A phenylalanine on one of the target's strands meets the binder in two ways, making a packing contact and also a backbone hydrogen bond. It belongs to a ribosomal protein S18 acetylase RimI-like enzyme from Pseudomonadota, and its partner here is a 67-residue minibinder. The structures below are computed, as is every verdict on whether a mutation helps binding, hurts it or leaves it alone; nothing is measured.

Target sequence: MPAEIRPALLSDIPAVFRVRTSVRENHLSIEQLSQMGITKEAVAEMIAASSCAWVAVVDYQVVGFSMIDIDEASLFAAFVLPAFAGRGLGRQLVSAAEAELFRHHSEIWLETGRETRAAGFYRSLGWGNEQDIGHLDIRLTKRRS

Starting binder: MNYEGMTVDELFKELRRLFEEDIEEAYPLARYIKENAKEPLTEERKAFSKKVGKEFIIYLMSGVPRR

Computed backbone of the complex, before any changes:
């Protein structure tokens, strides 16, 4: 089944939230979950204002997404549903995000857990210059080639 | 925190403090101001409230690693 990576549309926002709440890491509190309906409007404003999000689509289903903060030069979200892991979708979602960030910045960053599978994944994509930022988190950077 | 009786100036002073210290508490205050402001907000204050909303989205949507 071929995958499509494309910019997120406003109509994808419900599916983006479904993917976010379907992953086991960073479990959201009951209060945070109750506020998600009202935060969907703010996400719509972000997407309308800039190219800040991408989705991975398989069989007409959104199965992953990535999000950036262009002003801060950061990749702050990249998720793929566990059932679709290992198909290179995360790499493609991050590649699209990097391309947009590098249109605006020569150096970009992300933060992740030091001893997680994600840290190794990002290093394999050329992210480096690791800095310890406390609480077992690190910052990685990447420069435009 | 009880915001009843605070002026718009006082509410934004508190919002700026919370934005730096506790985004989880900043967002409810930003919502309170939007719903209860008794006077038009300046463009700078509107922009700051939108910034609080953006940072709360980043806070909620931020992830540890893909799976």
């Amino acid at each position: 089944m071929p995958a499509e990576i494309r910019p997120a549309l406003l109509s994808d926002i419900p599916a983006v939230f479904r993917v976010r709440t379907s992953v086991r890491e960073n479990h959201l509190s009951i209060e945070q979950l109750s506020q998600m309906g009202i935060t969907k409007e703010a996400v719509a404003e972000m997407i309308a204002a800039s190219s800040c999000a991408w989705v991975a689509v398989v069989d007409y289903q959104v199965v992953g997404f990535s999000m950036i903060d262009i002003d801060e030069a950061s990749l702050f979200a990249a998720f793929v549903l566990p059932a679709f892991a290992g198909r290179g979708l995360g790499r493609q979602l991050v590649s699209a995000a990097e391309a947009e960030l590098f249109r605006h910045h020569s150096e970009i960053w992300l933060e992740t857990g030091r001893e997680t599978r994600a840290a190794g994944f990002y290093r394999s994509l050329g992210w480096g210059n690791e800095q310890d930022i406390g609480h077992l988190d690190i910052r990685l950077t990447k420069r435009r080639s | 925190m009880n915001y009843e009786g605070m002026t718009v100036d006082e509410l934004f002073k508190e919002l700026r403090r919370l934005f730096e210290e506790d985004i989880e508490e900043a967002y409810p205050l930003a919502r309170y101001i939007k719903e209860n402001a008794k006077e038009p907000l300046t463009e700078e204050r509107k922009a700051f409230s939108k910034k609080v909303g953006k940072e709360f989205i980043i806070y909620l949507m931020s992830g540890v690693p893909r799976r």

Each round mutates the binder and compares the variant with the parent sequence, the best design up to that point.

Round 1 is p.Lys54Ser + p.Ile57Leu + p.Arg66Glu. On the binder's third helix, Lys54 forms salt bridges with target Asp69 and Asp71, and Ile57 rests against target Ala42, Val43 and Met46. Loop residue Arg66 has no stable partner. The trio is predicted to weaken binding greatly, and the variant cannot be placed reliably on the target. Lost charge pairing or a poorly fitting leucine could be responsible, but the effects cannot be separated.

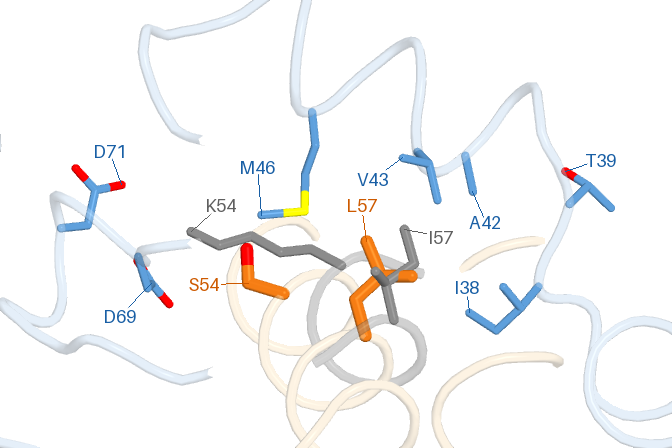
Binder p.Ile57Leu and p.Lys54Ser, with old side chains gray and new ones orange, beside target Ala42, Val43, Met46, Asp69 and Asp71 in blue. In every panel, a dashed line is a polar contact in that particular model; a bond that most other predictions lack is treated as absent in the text.

Round 2, p.Tyr27Ile, replaces a second-helix ring that lies against target Ile38. Predicted binding is about the same. The isoleucine contacts target Gln35 instead, perhaps an even trade, and the parent sequence stays.

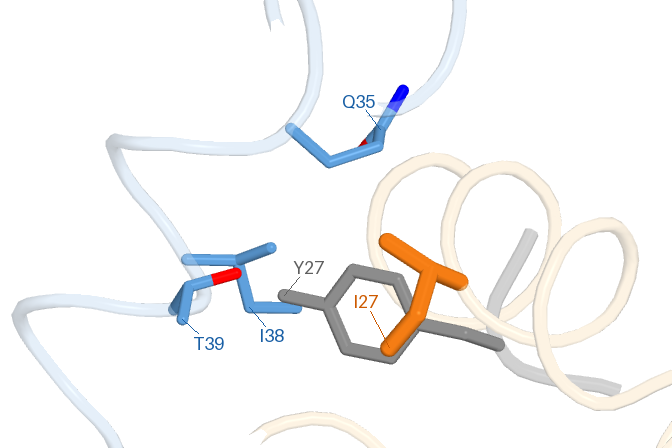
Binder p.Tyr27Ile near target Gln35, Ile38 and Thr39.

Round 3, p.Gly63Pro, alters a loop glycine whose backbone hydrogen-bonds to that of target Phe76. It is predicted to strengthen binding and enters the parent sequence. Proline gives up that bond but sits against target Phe79, while binder Val64 gains a backbone hydrogen bond to target Asn26 and binder Arg31 a salt bridge to target Glu41. The rigid ring may hold the loop in a useful shape.

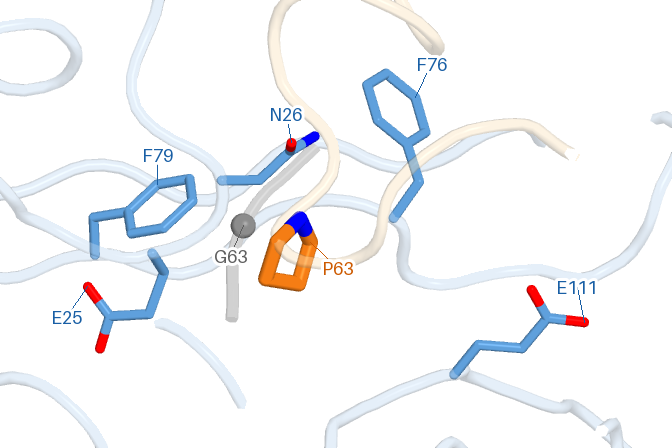
Binder p.Gly63Pro with target Asn26, Phe76 and Phe79.

In round 4, p.Tyr59Gln changes a third-helix residue that only grazes target Asn26. The variant is level by the score and is set aside. Glutamine makes the same faint contact, suggesting that the ring contributes little.

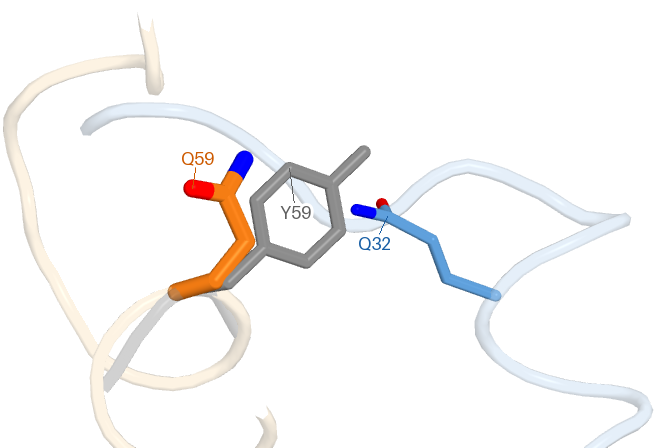
Binder p.Tyr59Gln beside target Gln32.

Round 5 tests p.Val64Glu. Besides its backbone bond to target Asn26, this loop valine nestles against target Glu111, Thr112 and Asp137. The variant is expected to be a weaker binder. Glutamate loses the bond and keeps only glancing contacts, plausibly because a long, charged chain packs poorly here, especially beside two acids.

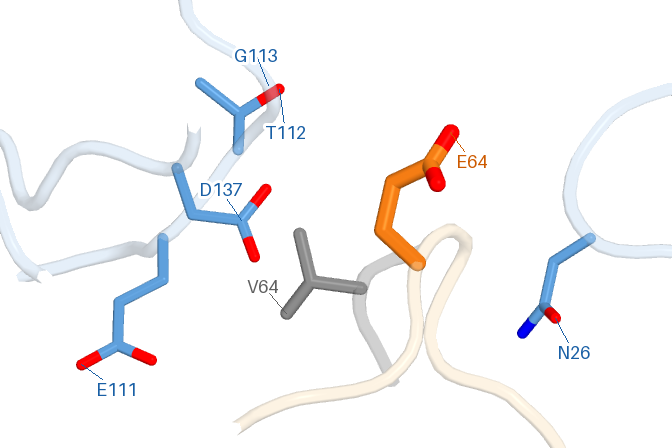
Binder p.Val64Glu among target Asn26, Glu111, Thr112 and Asp137.

Round 6, p.Ile58Phe, enlarges a third-helix side chain that leans on target Phe76. The result is inferior by the score. The new ring still meets Phe76, and the shifts in packing elsewhere offer no clear explanation.

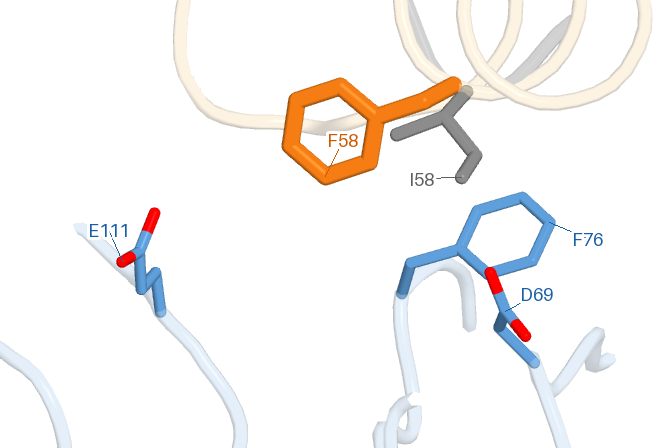
Binder p.Ile58Phe with target Asp69, Phe76 and Glu111.

Round 7, p.Ile57Val, trims a carbon from a residue now touching target Ala42, Val43, Met46 and Phe76. The variant is superior by the score and becomes the parent sequence. Valine keeps those partners and adds target Met67, while binder Phe56 reaches target Ala42 and binder Leu60 trades target Leu28 for Phe17. A smaller branched side chain probably lets the helix settle more snugly.

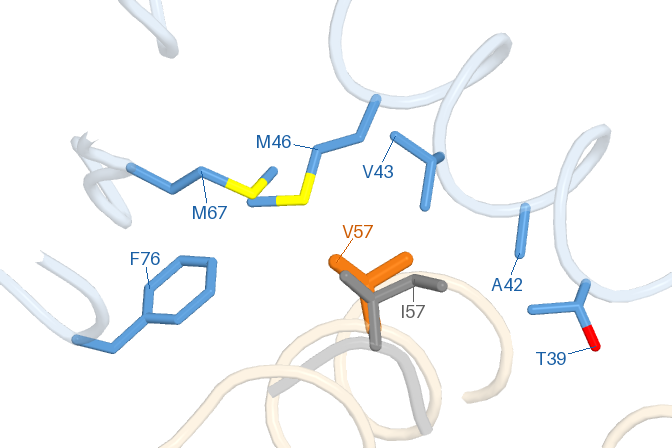
Binder p.Ile57Val among target Ala42, Val43, Met46, Met67 and Phe76.

Round 8 combines p.Val57Leu + p.Met61Gln + p.Arg67Asn. Val57 occupies the patch just described, Met61 lies against target Phe17, Arg20, Phe65 and Phe76, and terminal Arg67 touches target His135 and pairs with target Asp137. This is expected to be a much weaker binder, and no trustworthy bound arrangement emerges. A polar amide among aromatic rings is a likely liability, and leucine at 57 also featured in round 1, but neither is tested alone.

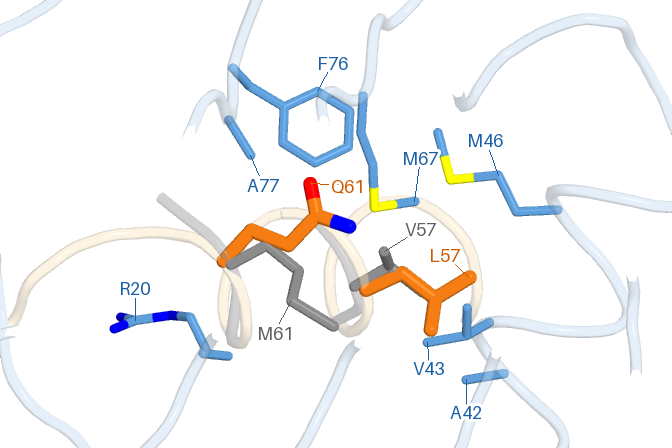
Binder p.Met61Gln and p.Val57Leu, overlaid on the earlier design's pose, with target Arg20, Val43, Met46, Met67 and Phe76.

Round 9, p.Lys34Leu, replaces a second-helix lysine that forms a salt bridge with target Glu45. Predicted binding hardly moves, and the parent sequence keeps lysine. Leucine finds no lasting contact, so the bridge appears dispensable.

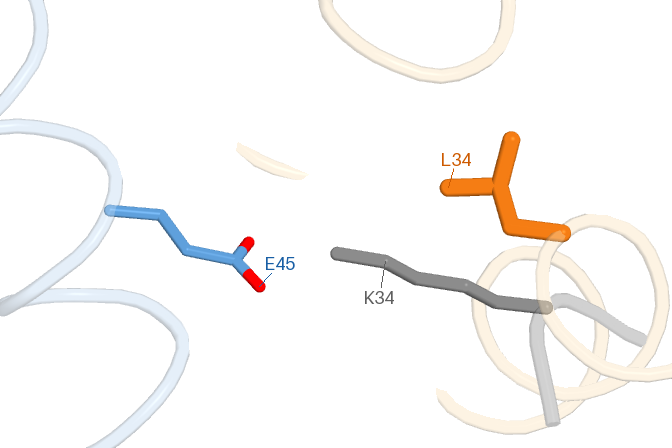
Binder p.Lys34Leu beside target Glu45.

Round 10 is p.Leu60Lys. This third-helix leucine contacts target Phe17 and Thr39, and its backbone hydrogen-bonds to target Arg20. The variant roughly ties by the score and is not carried forward. Lysine retains only Thr39; new packing by binder Phe56 and Ile58 may compensate, though the contacts do not fully explain the tie.

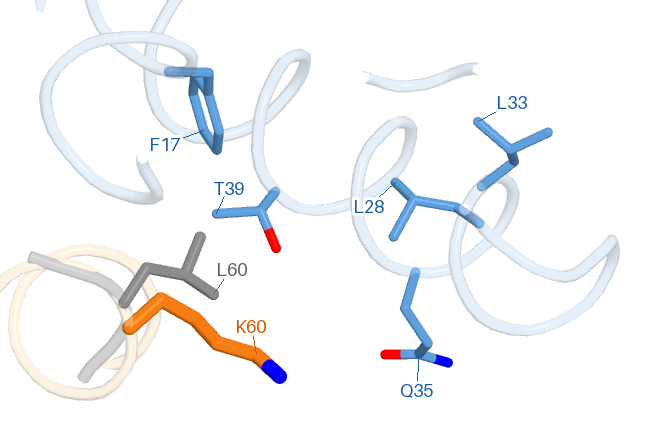
Binder p.Leu60Lys near target Phe17, Leu28 and Thr39.

Round 11 brings p.Glu24Ser + p.Leu60Phe + p.Arg67His. Glu24, on the second helix, has no steady partner in this parent sequence, while Leu60 and Arg67 make the contacts given above. The combination is predicted to strengthen binding, and all three mutations are kept. Ser24 hydrogen-bonds to target Glu31 and, through its backbone, Gln35. Phe60 preserves the backbone bond and spreads across target Phe17, Arg20, Leu28, Gln32, Met36 and Thr39, whereas His67 disengages. Fuller packing at 60 is an appealing explanation, but the gain belongs to the set.

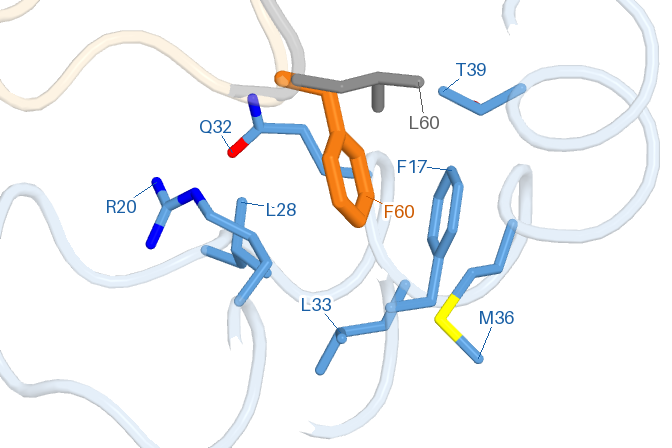
Binder p.Leu60Phe among target Phe17, Arg20, Leu28, Gln32, Met36 and Thr39.

Round 12, p.Phe60Met, changes that widely connected ring alone. The variant is inferior by the score. Methionine holds the backbone bond but packs only against target Gln32 and Thr39, supporting the idea that a broad ring fills this pocket better than a flexible chain.

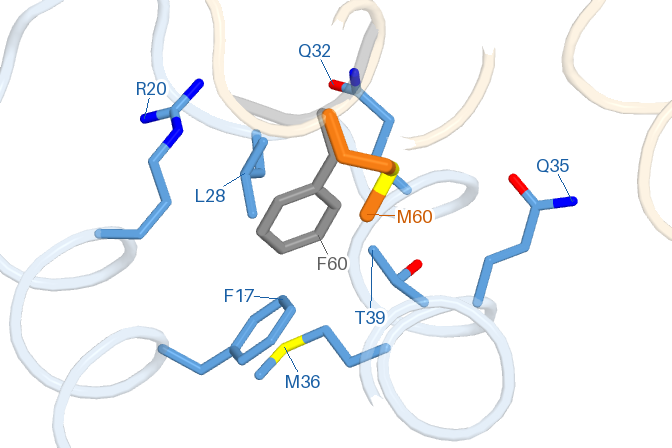
Binder p.Phe60Met with target Phe17, Arg20, Gln32 and Thr39.

Round 13, p.Phe56Val, shrinks a third-helix residue lying across target Gln35, Ile38 and Thr39. It is predicted to weaken binding sharply. Valine just brushes Thr39, and binder Ser24 loses its hydrogen bonds to the target. The short side chain probably cannot span this helical surface.

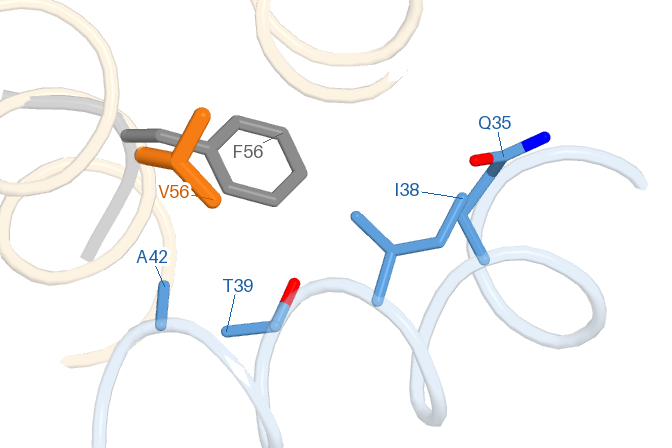
Binder p.Phe56Val facing target Gln35, Ile38 and Thr39.

Round 14 applies p.Ser24Ala + p.Phe56Tyr + p.His67Arg to the serine bonded to target Glu31 and Gln35, the same helix-spanning ring, and the unengaged terminal histidine. The result is far inferior by the score. Ala24 loses the hydrogen bonds and Tyr56 no longer packs against target Gln35, although Arg67 recovers target His135 and Asp137. That restored salt bridge apparently cannot offset the other changes.

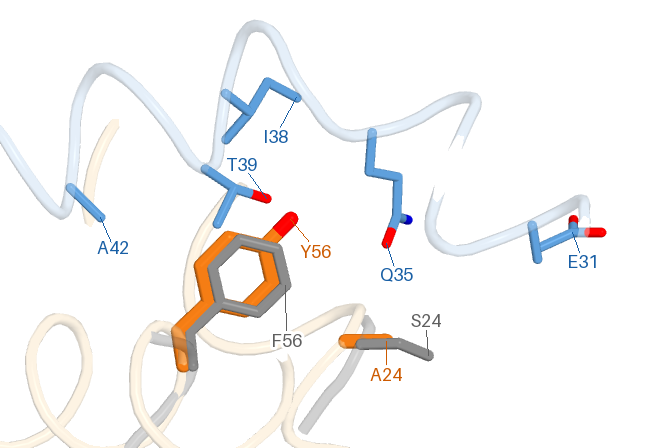
Binder p.Phe56Tyr and p.Ser24Ala with target Glu31, Gln35, Ile38 and Thr39.

Round 15, p.Val64Lys, returns to the loop valine held by target Asn26, Glu111, Thr112 and Asp137. A weaker binder is expected. Despite its acidic neighbours, lysine makes only marginal contact, and the backbone bonds from binder positions 62 and 64 to target Asn26 disappear. Since both charges fare worse here, compact shape seems to matter more than charge pairing.

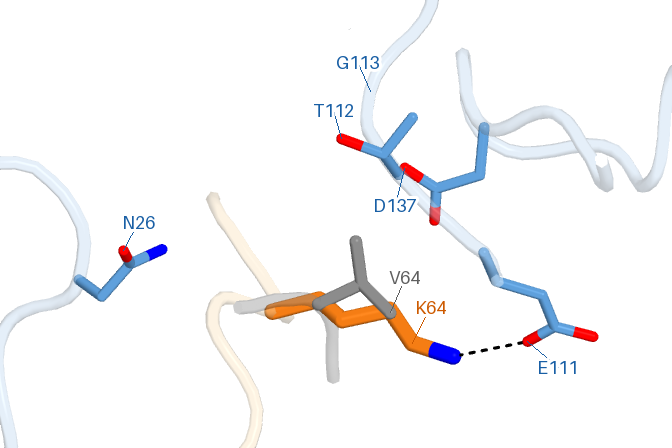
Binder p.Val64Lys among target Asn26, Glu111, Thr112 and Asp137.

In round 16, p.Phe56Asn puts a small amide in place of the ring covering target Gln35, Ile38 and Thr39. Binding is predicted to weaken greatly. Asparagine hydrogen-bonds to Thr39, which seems poor compensation for the lost nonpolar surface.

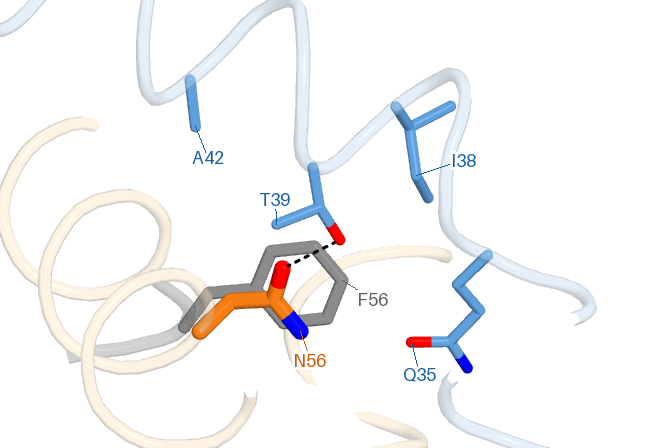
Binder p.Phe56Asn beside target Gln35, Ile38 and Thr39.

Round 17, p.Arg31Asn, shortens a second-helix residue that rests on target Ile38 and pairs with target Glu41. The variant is inferior by the score. Asparagine keeps the Ile38 contact but loses the salt bridge, which appears more valuable than the one removed in round 9.

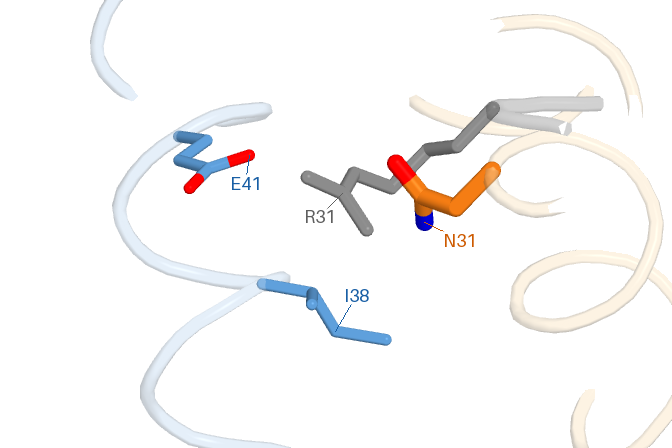
Binder p.Arg31Asn with target Ile38 and Glu41.

Round 18 tests p.Phe56Tyr alone, adding a hydroxyl to the ring on target Gln35, Ile38 and Thr39. The variant is expected to be a much weaker binder. Tyrosine hydrogen-bonds to Gln35 and Thr39 and still packs against Ile38 and Thr39. However, binder Ser24 loses its bond to target Glu31, as it does with valine or asparagine at 56, and binder Val64 loses its bond to target Asn26. Accommodating the hydroxyl may shift the wider interface.

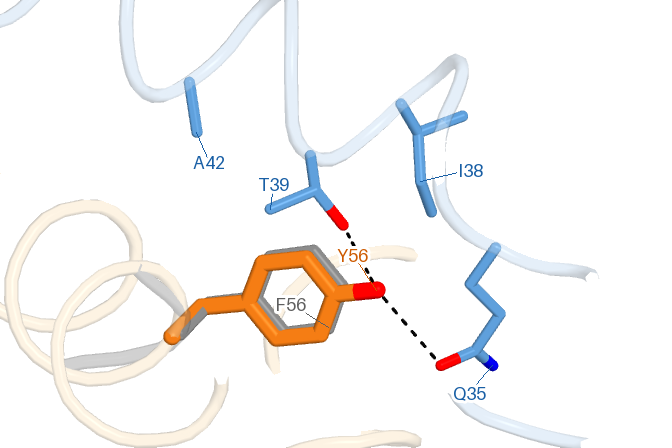
Binder p.Phe56Tyr facing target Gln35, Ile38 and Thr39.

The best design overall is the one from round 11, carrying p.Glu24Ser + p.Ile57Val + p.Leu60Phe + p.Gly63Pro + p.Arg67His. It is far superior to the start by the score, and its interface is predicted with confidence.

Final binder: MNYEGMTVDELFKELRRLFEEDISEAYPLARYIKENAKEPLTEERKAFSKKVGKEFVIYFMSPVPRH

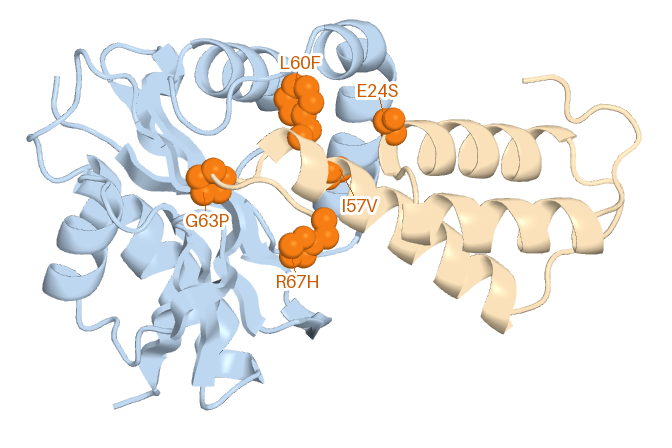
The whole final complex, with the target pale blue, the binder pale orange and side chains that differ from the start as orange spheres.

The predictions favor a binder whose third helix presents a closely fitted hydrophobic face. That means phenylalanine at 56 across target Gln35, Ile38 and Thr39, a small valine at 57 against target Ala42, Val43 and Met46, and phenylalanine at 60 reaching target Phe17, Leu28 and Met36. Binder Ile58 and Met61 complete the face around target Phe76, though Met61 is never varied alone. In the following loop, they favor proline at 63 and compact valine at 64, and on the second helix, arginine at 31 to pair with target Glu41. Binder positions 27, 34 and 59 each tolerate the one substitution tried.

The modelled results argue most strongly against a smaller or more polar residue at 56, even tyrosine. They also disfavor a bulky ring at 58, a long side chain of either charge at 64, and both combinations containing leucine at 57. Across this site, shape and nonpolar fit appear to count for more than an added hydrogen bond.